The target is a transposase IS66 zinc-finger binding domain-containing protein from an unclassified Pseudovibrio, possibly one domain of it: MENRPVTLADLKELDAPVRAHCNNCQNADYVSTEGMPEDTIVIYIARKLRCSRCGSKDVTSRPCYQHMVPQHPQETSQR

The starting binder is a nanobody of 113 residues: DVQLQASGGGSVQAGGSLRLSCVASQNLDLFGLMGWYRQVPGSQRERVALIVDDRTKYAGSVEGRFTISRDNAKNSIYLQMNNLKPEDSAVYYCRANRSDSYWGQGTQVTVSS

Predicted starting complex, target first:
Amino acid sequence: MENRPVTLADLKELDAPVRAHCNNCQNADYVSTEGMPEDTIVIYIARKLRCSRCGSKDVTSRPCYQHMVPQHPQETSQR
Amino acid sequence: DVQLQASGGGSVQAGGSLRLSCVASQNLDLFGLMGWYRQVPGSQRERVALIVDDRTKYAGSVEGRFTISRDNAKNSIYLQMNNLKPEDSAVYYCRANRSDSYWGQGTQVTVSS
């Protein structure tokens, strides 16, 4: 019932980073979200970015879920 | 558009088992993350289990008792809940994420002493 774009608050709960991709040169890297409001919509972060390799504004940003780490019995969730 | 339909809730006595199902209207490979959450009235929705590819993560309170799984052929994820306790009583919601979060309608689980 709360279908909505993923925010930085969601990613903090999921322990997942933001990844940017340049559609012009295919460069990709993680995006620092330091200082961004927690209600920031992840796919809109790209509006403020330019590719560091080629300078293109044709950049997308997305959640990167592949970095989830399985929980172990001896460990608490770590950030 | 994506629709998720959760089912399988019900009433059981403590120590019992239930299996929840969540059917997606689209291929599960489109989602980077799926999971189950639960909510008791007046509280925040709490994470129960997540699945990303073949990796899973559980809330400490359900570890060893609950198992999340997926079946791509049926566009479904499941939550097998064993050794149920009264504190597991809640409305359970399935979740699937891509660039958006999608939520199913809840299914009630009630565990009696």

The site combines the target's N-terminal loop (Met1 to Val6), a helical patch (Asp10, Glu13, Leu14) followed by Asp15, the helical Ile43, and a strand running into a loop (Arg62 to His67). At the start, the binder's CDR3 makes backbone hydrogen bonds along the N-terminal loop, its CDR1 and CDR2 meet Tyr65, and its Tyr37, Arg47 and Arg95 engage Glu13.

However plausible they seem, all structures and binding effects here are computed, not measured. Numbering is sequential along each chain and follows no antibody scheme. Each variant is compared with the parent, the best design so far. Mutated residues always belong to the binder, and the residues they touch to the target.

We begin with Gly32→Pro/Asp100→Trp. Gly32, in CDR1, only grazes Tyr65, and Asp100, in CDR3, lies against Arg4 and Pro5. With these installed, the nanobody is predicted to be a superior binder, and it becomes the parent. Pro32 rests on Tyr65, while Trp100 extends its position's contacts to Asn3. Both rings probably bury more surface, though their contributions cannot be separated.

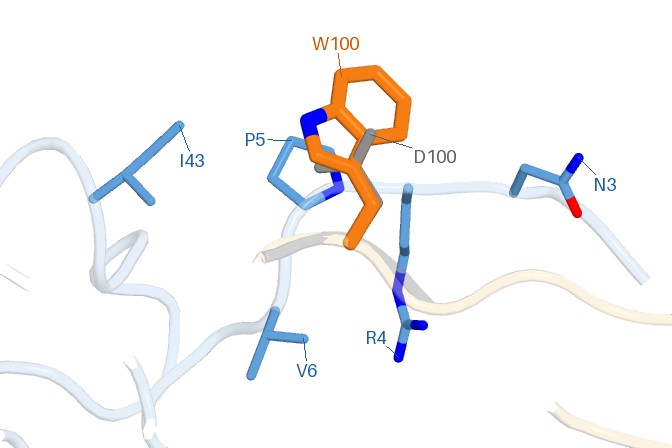
Asp100→Trp near target Asn3, Arg4 and Pro5, with the old side chain gray, the new one orange and target residues blue. Only one of the repeated predictions is pictured each time, with dashes for its possible hydrogen bonds; a bond that most other predictions lack is treated as absent in the text.

Next is Leu33→Phe/Asn97→Gly. Leu33, in CDR1, touches Leu14, Tyr65 and Met68, while Asn97, in CDR3, hydrogen-bonds to Tyr65. Introducing the pair is predicted to raise binding, and both are carried forward. Phe33 trades Met68 for Val6, Gly97 makes no lasting contact, and the binder's Leu50 and Val52 now reach Leu14. A fuller hydrophobic cluster may outweigh the lost polar contacts, which include the salt bridge from binder Arg47 to Glu13.

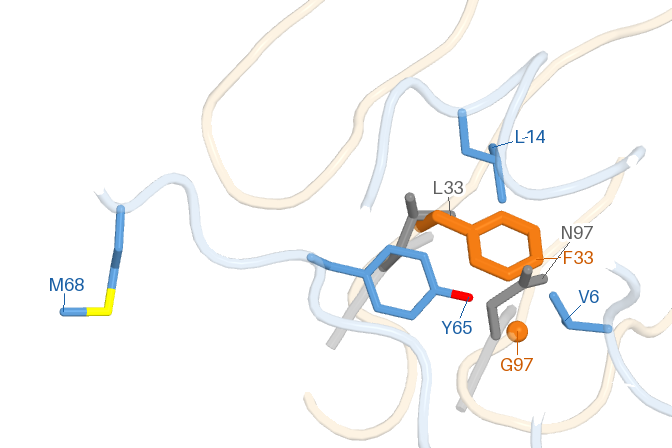
Leu33→Phe/Asn97→Gly with target Val6, Leu14, Tyr65 and Met68.

Consider Phe31→Leu/Ser99→Leu. Phe31 has no stable contact with the target, and Ser99, in CDR3, pairs backbone to backbone with Val6. The model marks this as probably a better binder, and it takes over as parent. Leu99 keeps the backbone bond and adds contacts with Ile43, Arg62 and Pro63. Since Leu31 stays off the target, this nonpolar packing is the likelier cause, although neither mutation is tried alone.

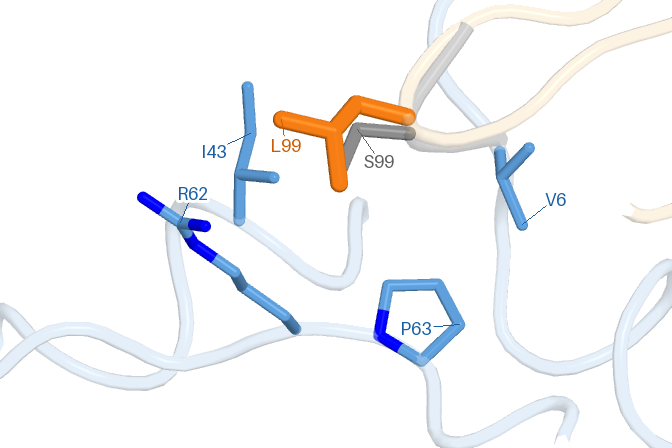
Ser99→Leu with target Val6, Ile43, Arg62 and Pro63.

In Phe33→Asp/Tyr102→Phe, the outgoing Phe33 sits among Val6, Leu14 and Tyr65, and Tyr102, in CDR3, leans on Asn3. The computed call is far worse. The variant cannot be placed reliably on the target, so its contacts are unknown. Burying a carboxylate among nonpolar groups is costly, which makes Asp33 a stronger suspect than the missing hydroxyl at 102.

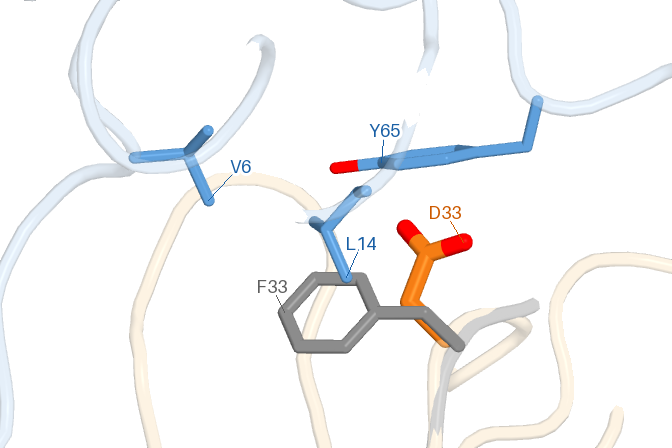
Phe33→Asp, laid onto the parent's pose, with target Val6, Leu14 and Tyr65.

Leu99→Asp/Trp100→Leu alters neighbors in CDR3: Leu99 meets Ile43, Arg62 and Pro63, and Trp100 covers Asn3 through Pro5. Think of it as a large downgrade to predicted binding. Asp99 forms a salt bridge with Arg62 but loses Pro63, and Leu100 loses Asn3. A salt bridge must pay for stripping water from its charges, and this one apparently cannot replace the lost packing.

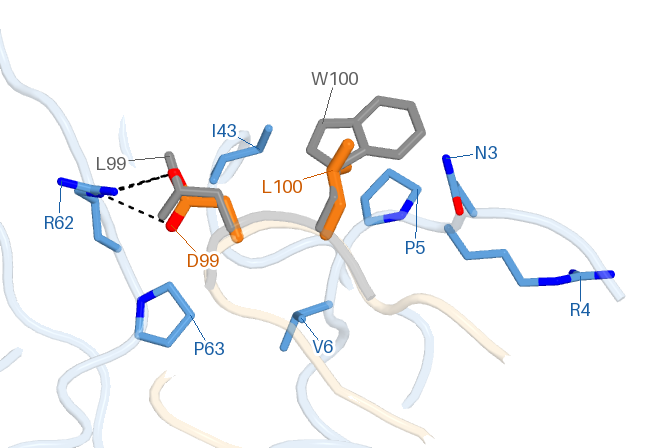
Leu99→Asp/Trp100→Leu with target Asn3 through Val6, Ile43, Arg62 and Pro63.

Now take Phe33→Leu/Arg55→Val. Phe33 spans Val6, Leu14 and Tyr65. Arg55, in CDR2, forms a salt bridge with Asp15, hydrogen-bonds to the backbones of Asp15 and Tyr65, and touches His67. With both mutations installed, the model gives a far inferior binder. Leu33 no longer reaches Val6, and Val55 is out of contact. Valine has neither the length nor the donors for arginine's network, and both losses probably count.

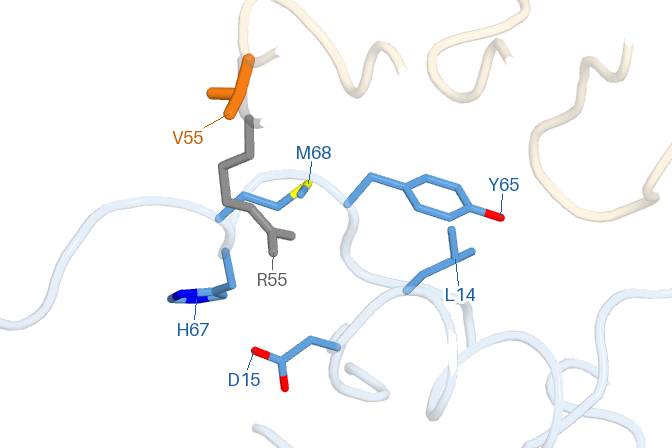
Arg55→Val with target Leu14, Asp15, Tyr65, His67 and Met68.

Val52→Leu/Trp100→Asp replaces a CDR2 valine touching Leu14 and Tyr65, along with the tryptophan over Asn3 through Pro5. Introducing them is expected to lower binding sharply. Leu52 keeps only Leu14, Asp100 gives up Asn3, and the binder's Arg55 releases Asp15, which its Lys57 picks up. The larger residue at 52 may nudge CDR2 out of position.

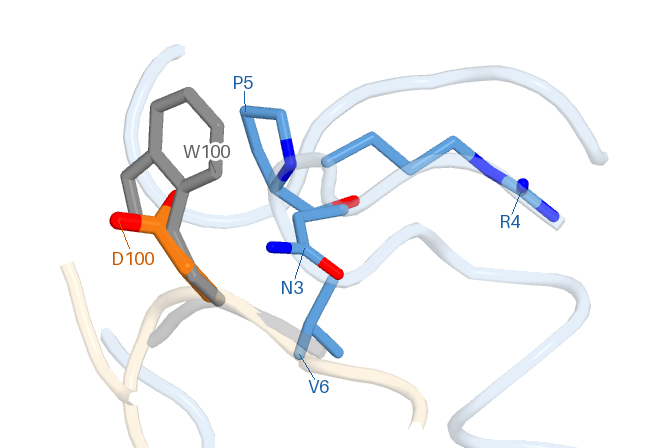
Trp100→Asp with target Asn3, Arg4, Pro5 and Val6.

We turn to Arg95→His/Tyr102→His. Arg95, in CDR3, forms salt bridges with Asp10 and Glu13 while lying close to the like-charged Arg4, and Tyr102 touches Asn3. By prediction, this is probably a much worse binder. His102 gains a hydrogen bond to Asn3, but His95 makes no lasting contact, and the binder's Tyr37 loses its hydrogen bond to Glu13. Histidine, shorter and mostly neutral, seems a poor partner for the acidic patch.

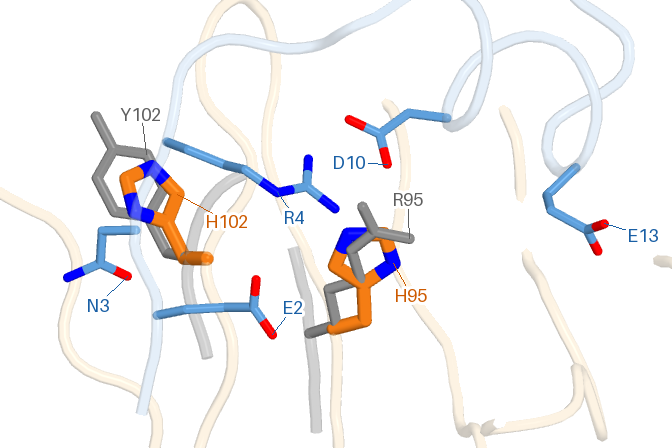
Arg95→His/Tyr102→His with target Glu2, Asn3, Arg4, Asp10 and Glu13.

Phe33→Leu/Val52→Leu changes residues that both touch Leu14 and Tyr65, with Phe33 also reaching Val6. The modelled verdict is far worse. The leucines keep Leu14 and Tyr65, but the Val6 contact goes, and the binder's Arg55 again lets go of Asp15. That happens in both variants carrying Leu52, suggesting that shape matters here as well as hydrophobicity.

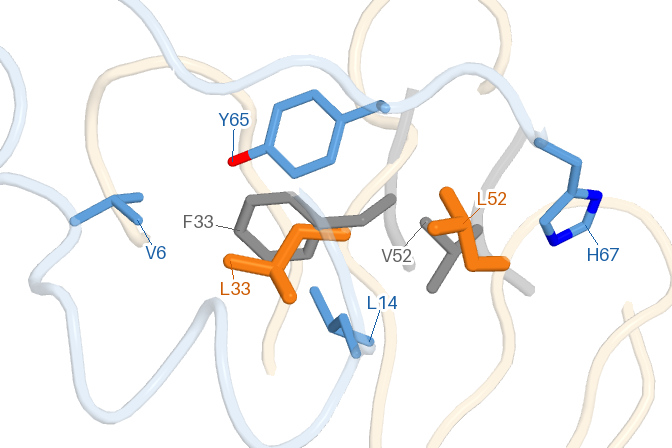
Phe33→Leu/Val52→Leu with target Val6, Leu14, Tyr65 and His67.

In Pro32→Arg/Arg95→Lys, the proline rests on Tyr65 and the arginine links Asp10 and Glu13. Think of this pair as a predicted downgrade. Arg32 still touches Tyr65, and Lys95 keeps the salt bridges while avoiding Arg4, so the contacts do not explain the result. Losing proline's rigidity or arginine's broad bonding geometry may matter.

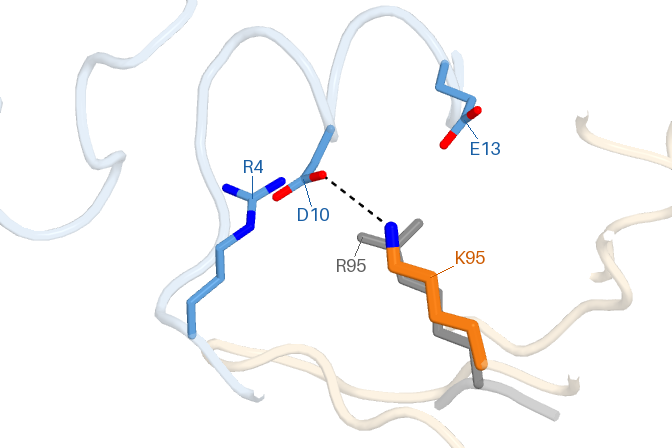
Arg95→Lys with target Arg4, Asp10 and Glu13.

Phe33→Tyr/Arg55→Lys makes conservative substitutions at the ring among Val6, Leu14 and Tyr65 and at the arginine linking Asp15, Tyr65 and His67. With them installed, the nanobody is expected to be a markedly inferior binder. Tyr33 loses Val6, Lys55 merely brushes His67, and the binder's Arg95 loses its salt bridge to Glu13. The hydroxyl may fit the cluster badly, and lysine's amine apparently cannot stand in for a guanidinium group.

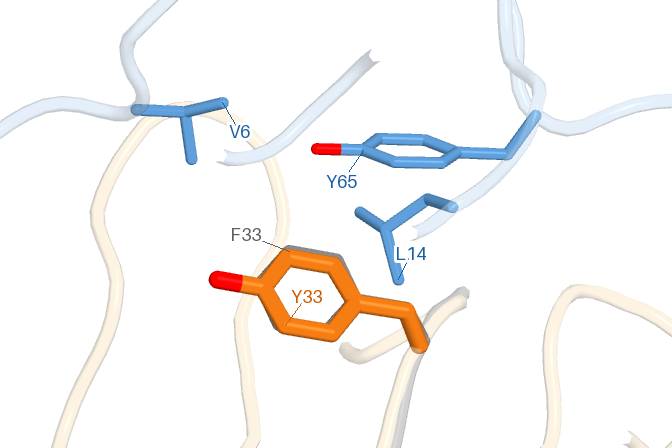
Phe33→Tyr with target Val6, Leu14 and Tyr65.

Next comes Leu99→Tyr/Tyr102→Ser, where the leucine meets Ile43, Arg62 and Pro63 and the tyrosine meets Asn3. Introducing these lowers computed binding greatly. Tyr99 hydrogen-bonds to Arg62 but loses Ile43, and Ser102 hardly reaches Asn3. As with Asp99, a new polar bond to Arg62 seems not to cover the packing given up.

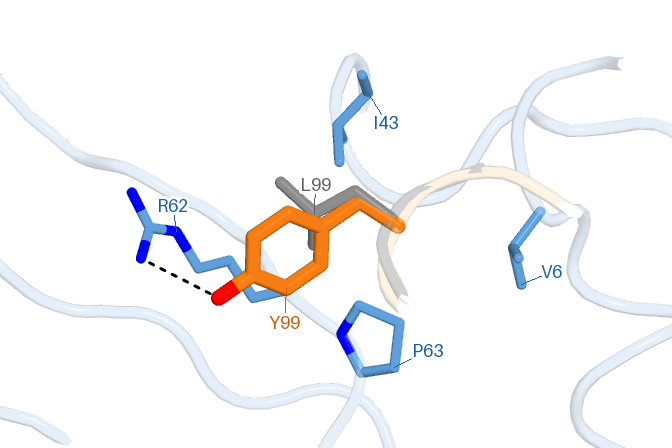
Leu99→Tyr with target Val6, Ile43, Arg62 and Pro63.

Leu99→Met/Tyr102→Met replaces the same residues, the leucine beside Ile43, Arg62 and Pro63 and the tyrosine on Asn3. The prediction reads as probably a worse binder. Met102 keeps Asn3 and Met99 keeps Arg62 and Pro63, but Ile43 is lost. Retaining nonpolar bulk may explain why the drop is milder than in the preceding variant.

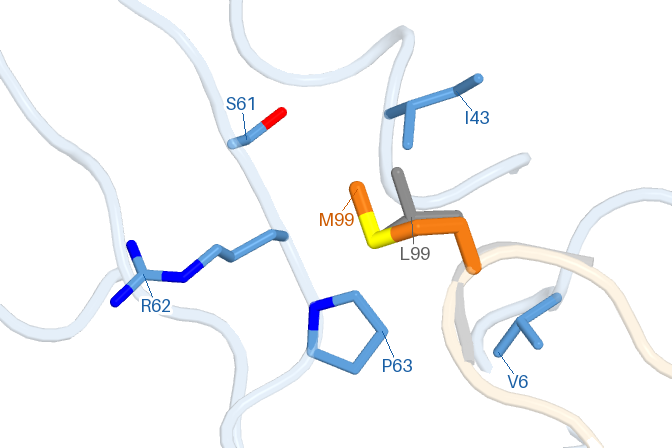
Leu99→Met with target Val6, Ile43, Ser61, Arg62 and Pro63.

Pro32→Asn/Trp100→Asp removes the rings that lie on Tyr65 and on Asn3 through Pro5. The predicted call is worse. Asn32 still touches Tyr65, while Asp100 again loses Asn3, a plausible part of the cost. Asp100 fared worse still when paired with Leu52, which hints that Leu52 carries a penalty of its own.

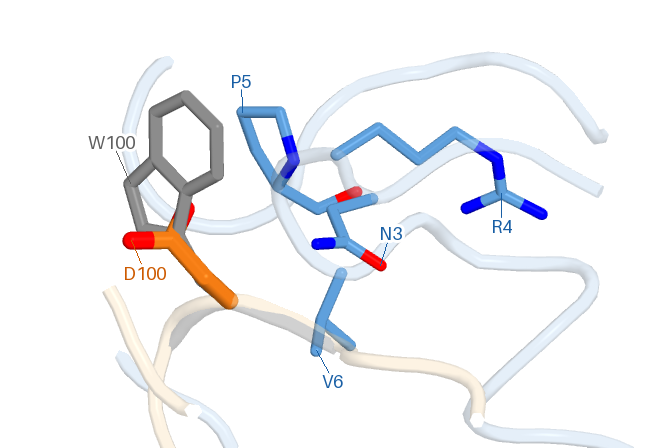
Trp100→Asp beside target Asn3 through Val6.

Now consider Asp53→Arg/Arg98→Ser. Asp53, in CDR2, touches Tyr65 and Gln66. Arg98, in CDR3, bonds to Tyr65 through its backbone and sits near the like-charged Arg62. Think of this as neutral for predicted binding, so the parent stays. Arg53 keeps only Tyr65, and Ser98 preserves the backbone bond while removing the charge opposite Arg62. Either these side chains matter little or their effects cancel.

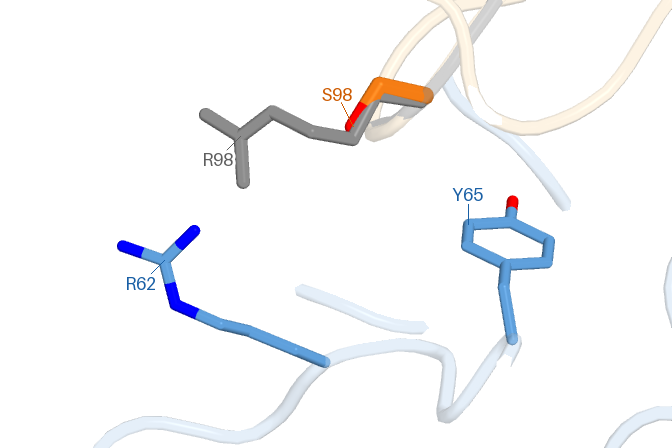
Arg98→Ser with target Arg62 and Tyr65.

Arg55→Val/Leu99→Ser replaces the arginine engaging Asp15, Tyr65 and His67 and the leucine engaging Val6, Ile43, Arg62 and Pro63. With these installed, the binder is predicted to be far inferior. Val55 only skims Met68, and Ser99 only skims Arg4. Even the backbone bond to Val6 is gone, though serine made it in earlier designs, so the whole binder has probably shifted.

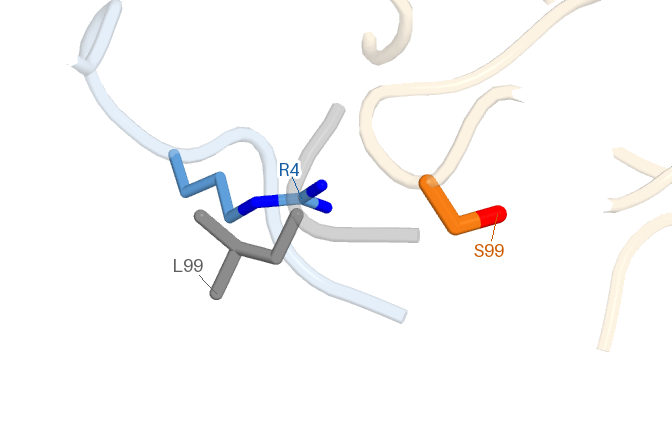
Leu99→Ser near target Arg4, with the parent laid onto the variant's pose.

In Phe33→Met/Tyr102→Thr, the departing rings touch Val6, Leu14 and Tyr65, and Asn3, respectively. Introducing this pair is expected to reduce binding severely. No dependable pose emerges, leaving no contacts to interpret. Methionine is nonpolar, so buried charge cannot be the reason here. The loss of aromatic shape at either position could be.

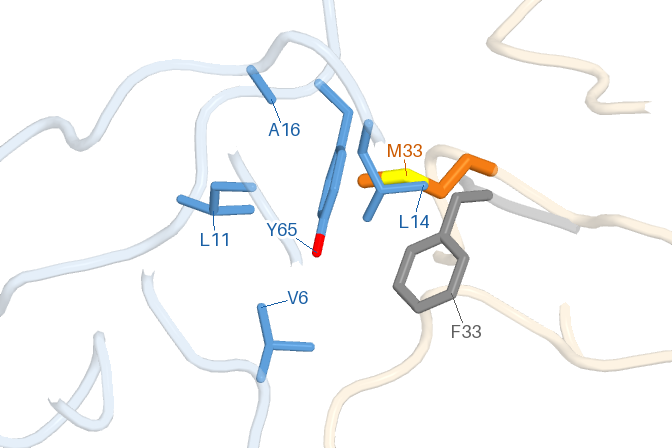
Phe33→Met, laid onto the parent's pose, with target Val6, Leu11, Leu14, Ala16 and Tyr65.

Arg98→Leu/Ser101→Met changes CDR3 residues whose backbones bond to Tyr65 and Arg4, respectively. The model flags it as probably a much worse binder. Both bonds survive, Leu98 adds packing against Tyr65, and Met101 reaches Val6 and Asp10, so the contacts offer no explanation. Since Arg98 was replaced without net cost earlier, crowding by Met101 is one possibility.

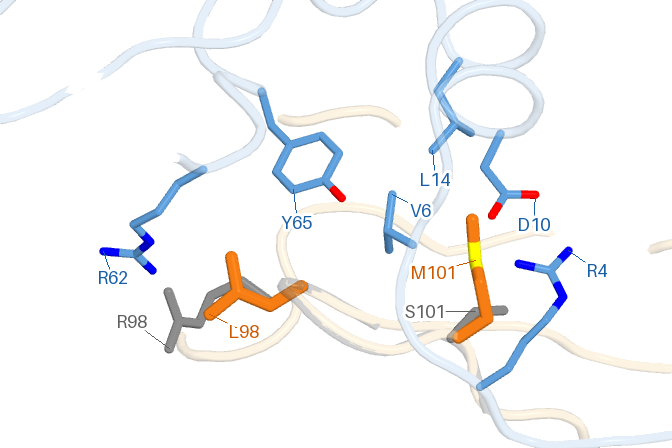
Arg98→Leu/Ser101→Met with target Arg4, Val6, Asp10, Leu14, Arg62 and Tyr65.

Arg95→Lys/Leu99→Phe alters the arginine paired with Asp10 and Glu13 and the leucine against Ile43, Arg62 and Pro63. The computed call is worse. Lys95 holds only Asp10, and Phe99 loses Ile43, as Tyr99 and Met99 did. Leucine's compact, branched shape seems to fit this patch better than a ring or a longer chain.

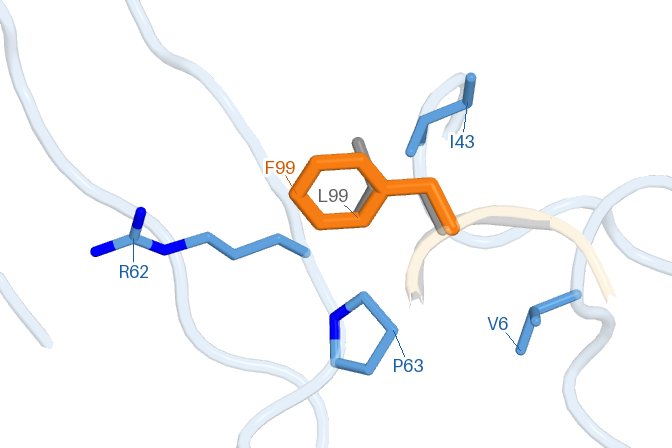
Leu99→Phe with target Val6, Ile43, Arg62 and Pro63.

The best design overall carries Phe31→Leu/Gly32→Pro/Leu33→Phe/Asn97→Gly/Ser99→Leu/Asp100→Trp. Its interface is modelled with confidence, and it is predicted to bind far better than the starting nanobody: DVQLQASGGGSVQAGGSLRLSCVASQNLDLLPFMGWYRQVPGSQRERVALIVDDRTKYAGSVEGRFTISRDNAKNSIYLQMNNLKPEDSAVYYCRAGRLWSYWGQGTQVTVSS

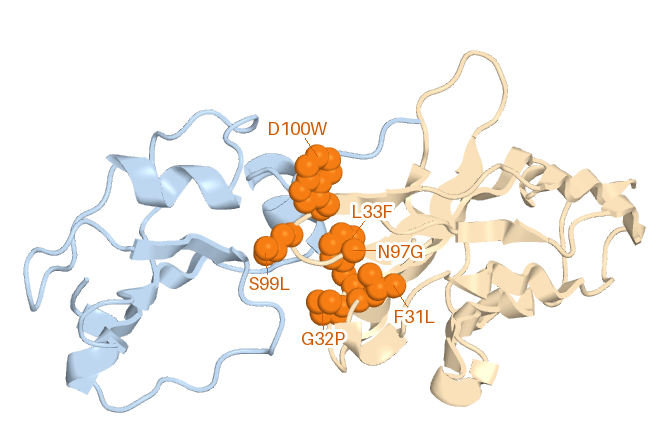
The final complex, with the target pale blue, the binder pale orange and side chains that differ from the start as orange spheres.

Because the mutations came in pairs, each preference is an inference. The predictions favor a well-fitted nonpolar core: binder Phe33 among target Val6, Leu14 and Tyr65, Val52 beside it, and Pro32 on Tyr65. In CDR3 they favor Leu99 against Ile43, Arg62 and Pro63, the broad ring of Trp100 over Asn3 through Pro5, and Tyr102 on Asn3, with the backbones of 99 and 101 paired to Val6 and Arg4. The target's acids appear best served by arginines, Arg95 for Asp10 and Glu13 and Arg55 for Asp15. Positions 53 and 98 look more tolerant.

The predictions argue against charge or a hydroxyl at 33, and against aliphatic substitutes there. They also disfavor extra bulk at 52 and perhaps 101, smaller residues at 100 and 102, replacing either of those arginines even with lysine, and trading the packing at 99 for a polar bond to Arg62.